A binder for the YokE-like PH domain-containing protein faced a problem of mixed chemistry: at this site, acidic and basic side chains lay close together among exposed aromatic and aliphatic groups. Covering such a surface strips water from charges, a cost that new interactions must repay.

Target sequence: MPYSLQPEIQSSLAKIDFIQRYKALSEKFSHRENTLENYENEKVIAVFESLGYKARFMKKENFFIVGEVKNKDFYTFRFNISLKYGLVEFIWSARYNGEVRVGNSWDMFVKVLSNGSERLPAVCFHSYDELKEIMKIAFEMYEDFKRELIPIYS

Starting minibinder, 74 residues: MIKRYPLALIDRRFKVRGWDLVDDLQHLKSEIYFALQQGATDEQLQDFVDQLEDLGEKIEAYEAEVRRRNGESQ

A model of the two together, with the target as the first chain:
Amino acid sequence: MPYSLQPEIQSSLAKIDFIQRYKALSEKFSHRENTLENYENEKVIAVFESLGYKARFMKKENFFIVGEVKNKDFYTFRFNISLKYGLVEFIWSARYNGEVRVGNSWDMFVKVLSNGSERLPAVCFHSYDELKEIMKIAFEMYEDFKRELIPIYS
Amino acid sequence: MIKRYPLALIDRRFKVRGWDLVDDLQHLKSEIYFALQQGATDEQLQDFVDQLEDLGEKIEAYEAEVRRRNGESQ
């Protein structure tokens, strides 16, 4: 497989133990029964804000932009999150000097880091409290990811 | 776009299959986006078209069965 990520992205994902942390989330939260299918966007935003992250919903694109961090001379980080049918799609994006360095879902990170040998079931949530539990872990990973990249992009 | 029907009349196993199809669609979307970022070849694009057609047929079959089961409810 010729899949690759920018070198600093791939290194940072390895340093934060991304694969094992995502595996743990997927193993704990992939049960499909009784997912919260009819969530309200305002309640989802409230979950993100209760964890300390500003969020807005992009109606046309049908995803949330969460936890944007901008240094306009150097970098922009975003955690984009798509919820459909109680499934969580995690997307990280980063720009450096106007150039996109990453803009991919977590399942593609798994594919690249495992050389195409692994795919994890999507994370599911069954309540807003469970979404908060999931997102607390996901935001800790995001903070670690940013911590590795910011010195490189500064 | 994928049509959605109420799933209230569908047994648990069949509903779980529907979510697996959604997961597959999101994954394929992610693969296409990643390949485009890498400079997808014409061969890769044709393969994605073939995969989209195959997944589309599975989704249509699923939705047809949803309509059949809803029409059979009493």

All structures and binding effects were computed, not measured. Each mutant was compared with the template, the best design up to that point, which was replaced only when a mutant improved on it.

## Mutant 1

The binder substitutions F14Y, W19Y and H27F were together predicted to be tolerated, without gain. On helix 2, Y19 exchanged tryptophan's packing against target Y85 for hydrogen bonds to T35 and E37. F27 lost histidine's hydrogen bond to target D107 but reached M108, while position 14 stayed outside the interface. Gains and losses may have cancelled.

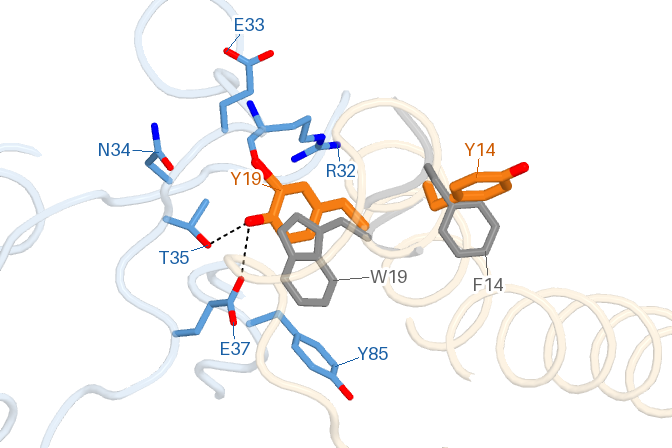
W19Y and F14Y near target T35, E37 and Y85, with old side chains gray, new ones orange and target residues blue. The close-ups each come from a single predicted structure, whose polar contacts are dashed; the text goes by what most predictions agree on, which may be fewer bonds.

## Mutant 2

With I10M, W19Y and Q26R, the design was predicted to bind better and became the template. Glutamine 26 had only grazed the target, whereas the longer, cationic arginine formed salt bridges with target E89 and D107, despite nearby R119. That pairing plausibly helped, although its effect was not isolated. Y19 again hydrogen-bonded to target T35 and E37, and M10 made no lasting contact.

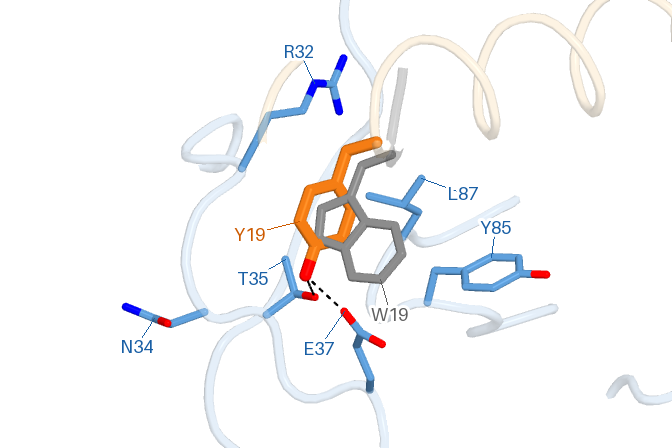
W19Y near target R32, T35 and E37.

## Mutant 3

F14Y alone was predicted to be damaging. Neither ring at this helix 1 position engaged the target, so the contacts did not explain the loss.

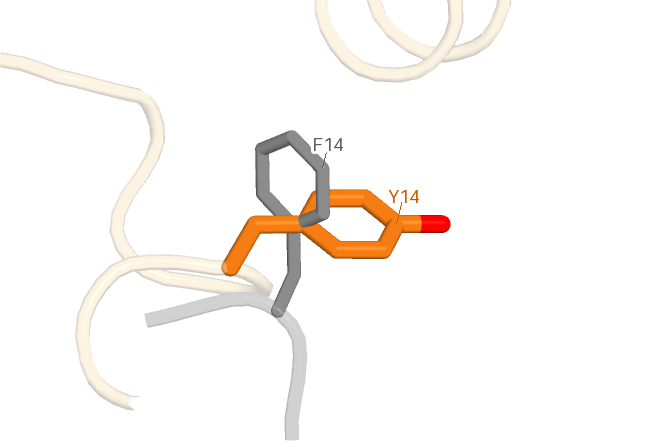
F14Y, with no target residue close enough to show.

## Mutant 4

The helix 1 mutant V16L was predicted to bind worse. Leucine packed against target R32, which valine had only brushed, but binder H27 lost its hold on target D107. Added bulk may have disturbed the fit elsewhere.

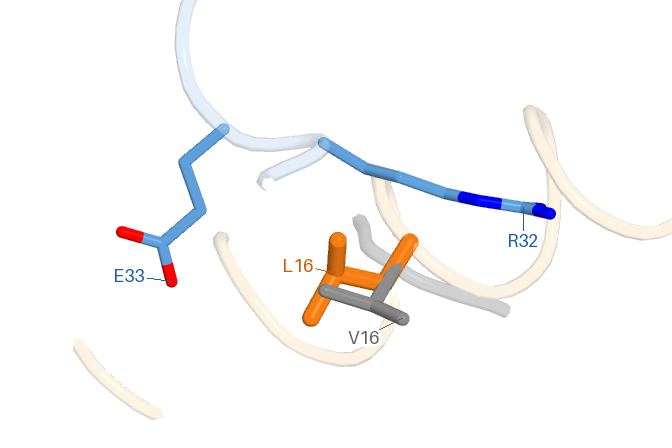
V16L beside target R32 and E33.

## Mutant 5

Combining H27F, D54E and A64E left predicted binding about the same. F27 again traded a hydrogen bond to target D107 for nonpolar contact with M108, perhaps an even exchange. The helix 3 positions, 54 and 64, remained off the interface.

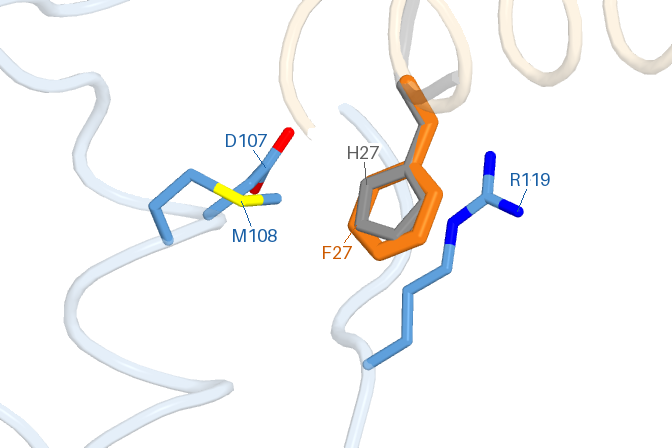
H27F near target D107, M108 and R119.

## Mutant 6

Y19W, H27F and I59V were jointly predicted to be damaging. Tryptophan removed the hydroxyl from a residue that had hydrogen-bonded to target T35 and E37, but the complex could not be modelled reliably, leaving the cause uncertain.

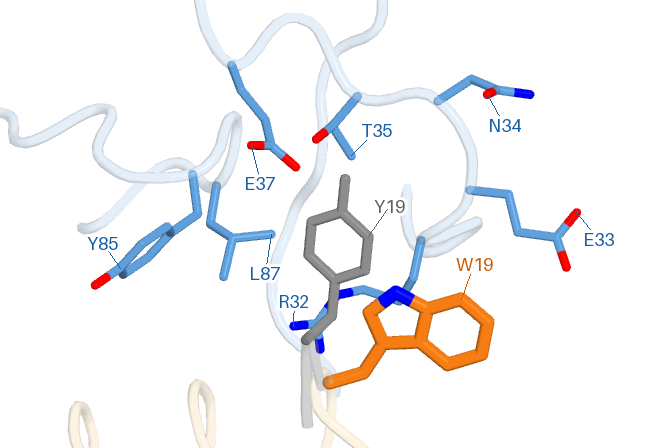
Y19W near target R32, T35, E37 and Y85.

## Mutant 7

The single substitution H27E was predicted to be highly advantageous and entered the template. Histidine's contacts with target D107 gave way to a salt bridge with R119. The binder also shifted, bringing its Y19 against target L87 and its V22 against target K84, while its D20 and D23 lost salt bridges to target R32 and R119, respectively. The benefit could have come from the new charge pair, the repositioning or both.

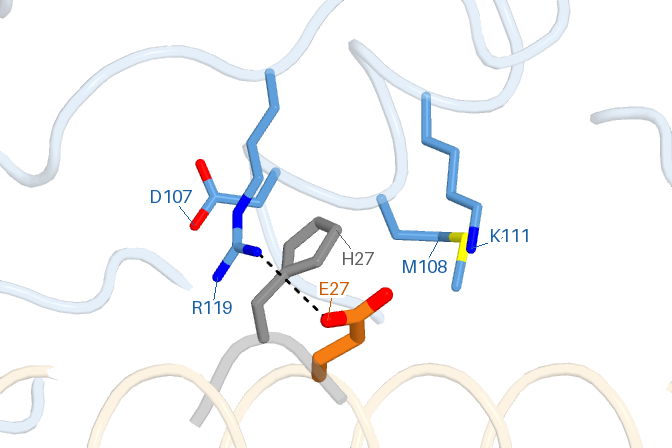
H27E among target D107, K111 and R119.

## Mutant 8

A mutant carrying M1G, R13A and F14Y was predicted to bind better, and all three substitutions were kept. The binder moved again. Where F14 had made no contact, Y14 packed against target Y85 and hydrogen-bonded to E37. Also on helix 1, M10 met target Y85 and D11 paired with target K84. G1 and A13 had no steady partners. Since F14Y had been unfavorable earlier, its value probably depended on the pose or the accompanying changes.

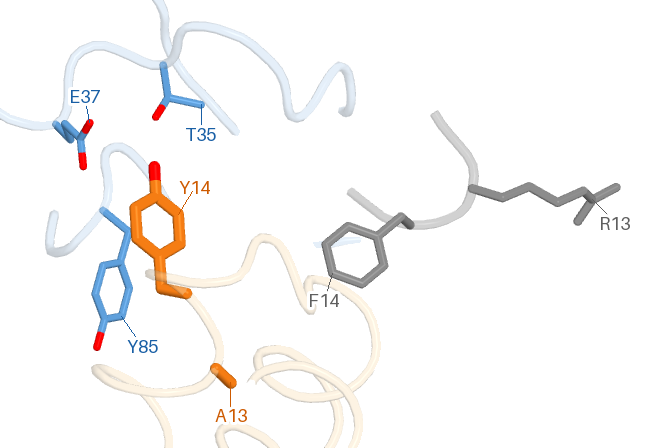
F14Y and R13A near target T35, E37 and Y85, with the old binder superimposed on the new pose.

## Mutant 9

A8D was predicted to be tolerated but was not retained. This helix 1 position had no target partner as either alanine or aspartate.

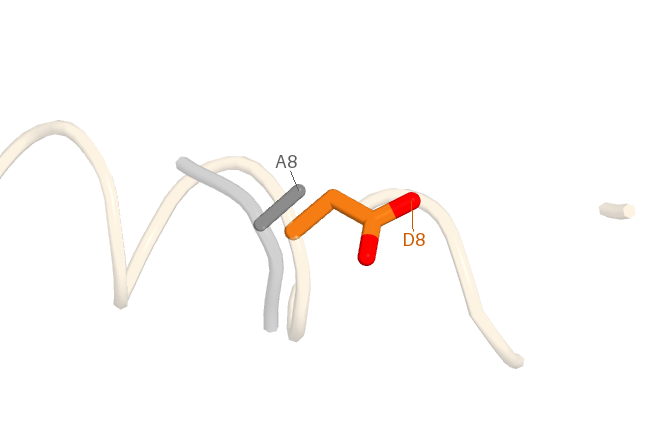
A8D, with no target residue within drawing range.

## Mutant 10

Together, M10L, D11M and D23Y were predicted to be severely damaging. L10 lost contact with target Y85, and M11 lost aspartate's salt bridge to target K84 and hydrogen bonds to Y85. Y23 lay against target R119 but could not replace the salt bridge to R32. The pose changed, separating binder Y14 from target E37. Removing acids that faced basic residues was a likely cause.

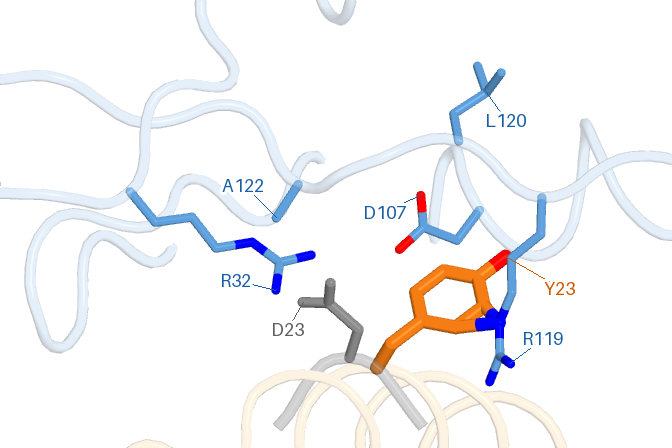
D23Y near target R32, R119 and A122.

## Mutant 11

After R17Y, Y19F and D24M, the design was predicted to bind much worse. The binder's loop residue R17 had paired with target E33, and its D24 with target R119; neither neutral replacement held a contact. F19 added packing against target L87, apparently too little to compensate.

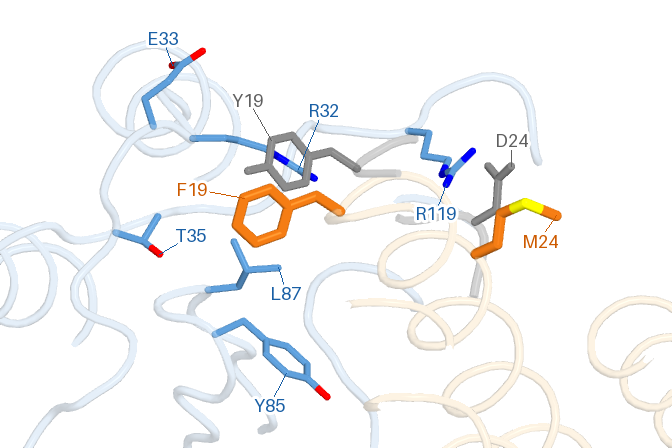
Y19F and D24M near target R32, L87 and R119.

## Mutant 12

E72W was predicted to be neutral. In the binder's terminal loop, neither glutamate nor tryptophan engaged the target, so the large ring added no packing there.

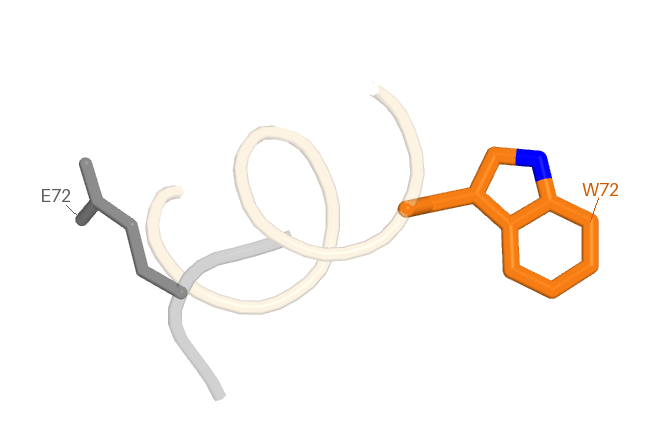
E72W, with the old binder superimposed on the new pose and no target residue nearby.

## Mutant 13

For M10E, the prediction was worse binding. Glutamate stayed against target Y85 and gained a salt bridge to K84, but binder R17 lost target E33 and binder R26 lost its packing against target E89. The new pair may not have repaid these losses and the cost of desolvating a carboxylate.

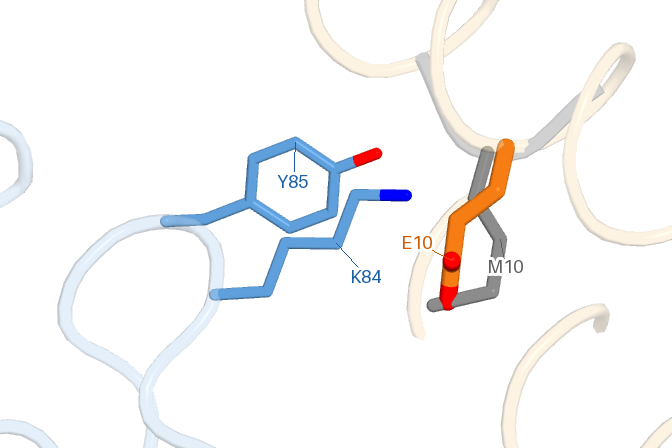
M10E beside target K84 and Y85.

## Mutant 14

The combination of Y19W, E31Y and F48Y was predicted to be damaging. W19 rested against target R32, as tyrosine had. Y31 spread across target M1, Y3, M108 and K111, and Y48 on helix 3 gained a hydrogen bond to target Y3. However, the salt bridge from binder E31 to target K111 disappeared, as did the hydrogen bond from binder Q37 to target N104, possibly outweighing the added packing.

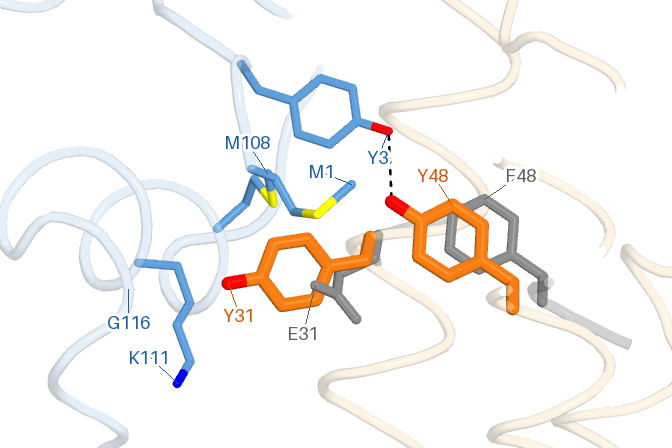
E31Y and F48Y near target Y3, M108 and K111.

## Mutant 15

M10V, V22L and F34V gave a mutant predicted to bind far worse. In the template, M10 had covered target Y85, F34 had covered target Y3, N104 and M108, and V22 had made only slight contact. Short valines, which also suit helices poorly, may have failed to replace that packing, but no dependable model of the complex emerged.

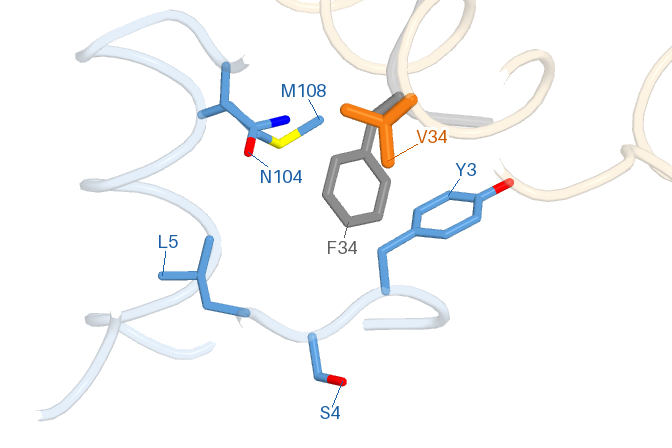
F34V near target Y3, N104 and M108.

## Mutant 16

On helix 2, R26Q, K29Y and E31L were predicted to be strongly damaging. They removed salt bridges to target D107, E89 and K111, respectively. Q26 hydrogen-bonded to target E89 and L31 touched target M108 and K111, while Y29 found no partner. Charge matching along this face appeared important, although the individual contributions were unresolved.

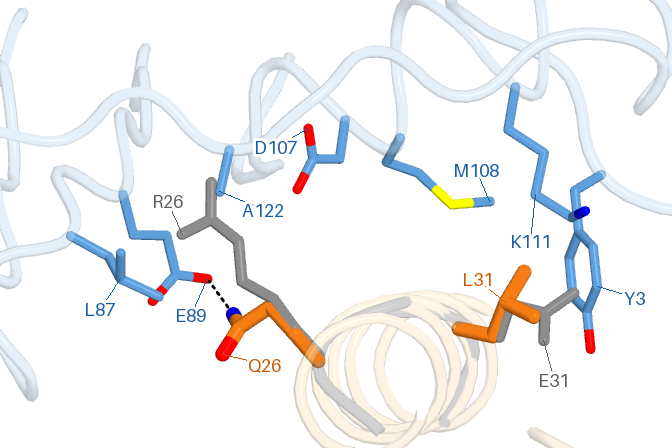
R26Q and E31L near target E89, D107, M108 and K111.

## Mutant 17

E27F was predicted to be advantageous and was carried forward. Glutamate's salt bridges to target K111 and R119 were replaced by ring packing against D107 and R119, and binder R26 gained contact with target A122. Charge was therefore dispensable here. Phenylalanine had brought no gain in earlier combinations, so the shifted pose may have better suited a neutral group between opposite charges.

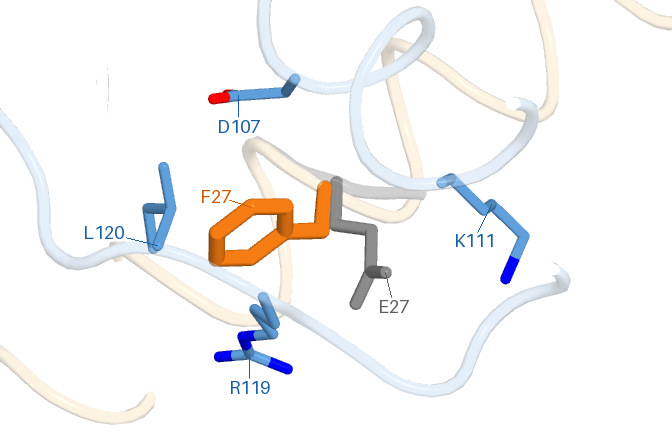
E27F among target D107, K111 and R119.

## Mutant 18

F27M was predicted to be tolerated, and the template kept phenylalanine. Flexible methionine preserved packing against target D107 and R119 and reached M108 and K111, suggesting that nonpolar bulk sufficed without a ring.

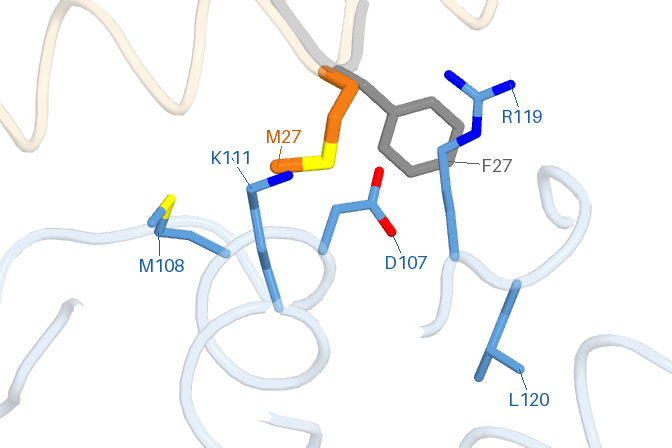
F27M among target D107, M108, K111 and R119.

## The resulting design

Mutant 17 was the best overall and was predicted to bind far better than the starting design. It carried M1G, I10M, R13A, F14Y, W19Y, Q26R and H27F.

Final sequence: GIKRYPLALMDRAYKVRGYDLVDDLRFLKSEIYFALQQGATDEQLQDFVDQLEDLGEKIEAYEAEVRRRNGESQ

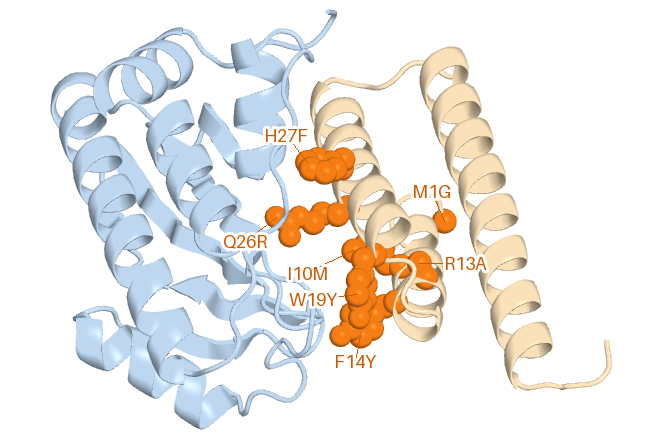
The final complex, with the target pale blue, the binder pale orange and substituted side chains as orange spheres.

The predictions favored a binder whose helix 2 matched the target's charges: acids at 23, 24 and 31 facing target R32, R119 and K111, and bases at 26 and 29 facing target D107 and E89. In the final pose, packing was best supplied by phenylalanine or methionine at 27, alongside F34 against target Y3 and M108 and Y19 against target R32. Binder S30 and Q37, never varied, hydrogen-bonded to target S105 and N104. On helix 1, the favored set was methionine at 10, aspartate at 11 and tyrosine at 14, gathered around target K84, Y85 and E37.

The predictions argued against stripping several salt bridges for hydrophobic contact, enlarging V16 to leucine, placing an acid at 10 and, less certainly, shrinking 10 and 34 together. Substitutions at the noncontacting positions 8 and 72 offered no predicted gain.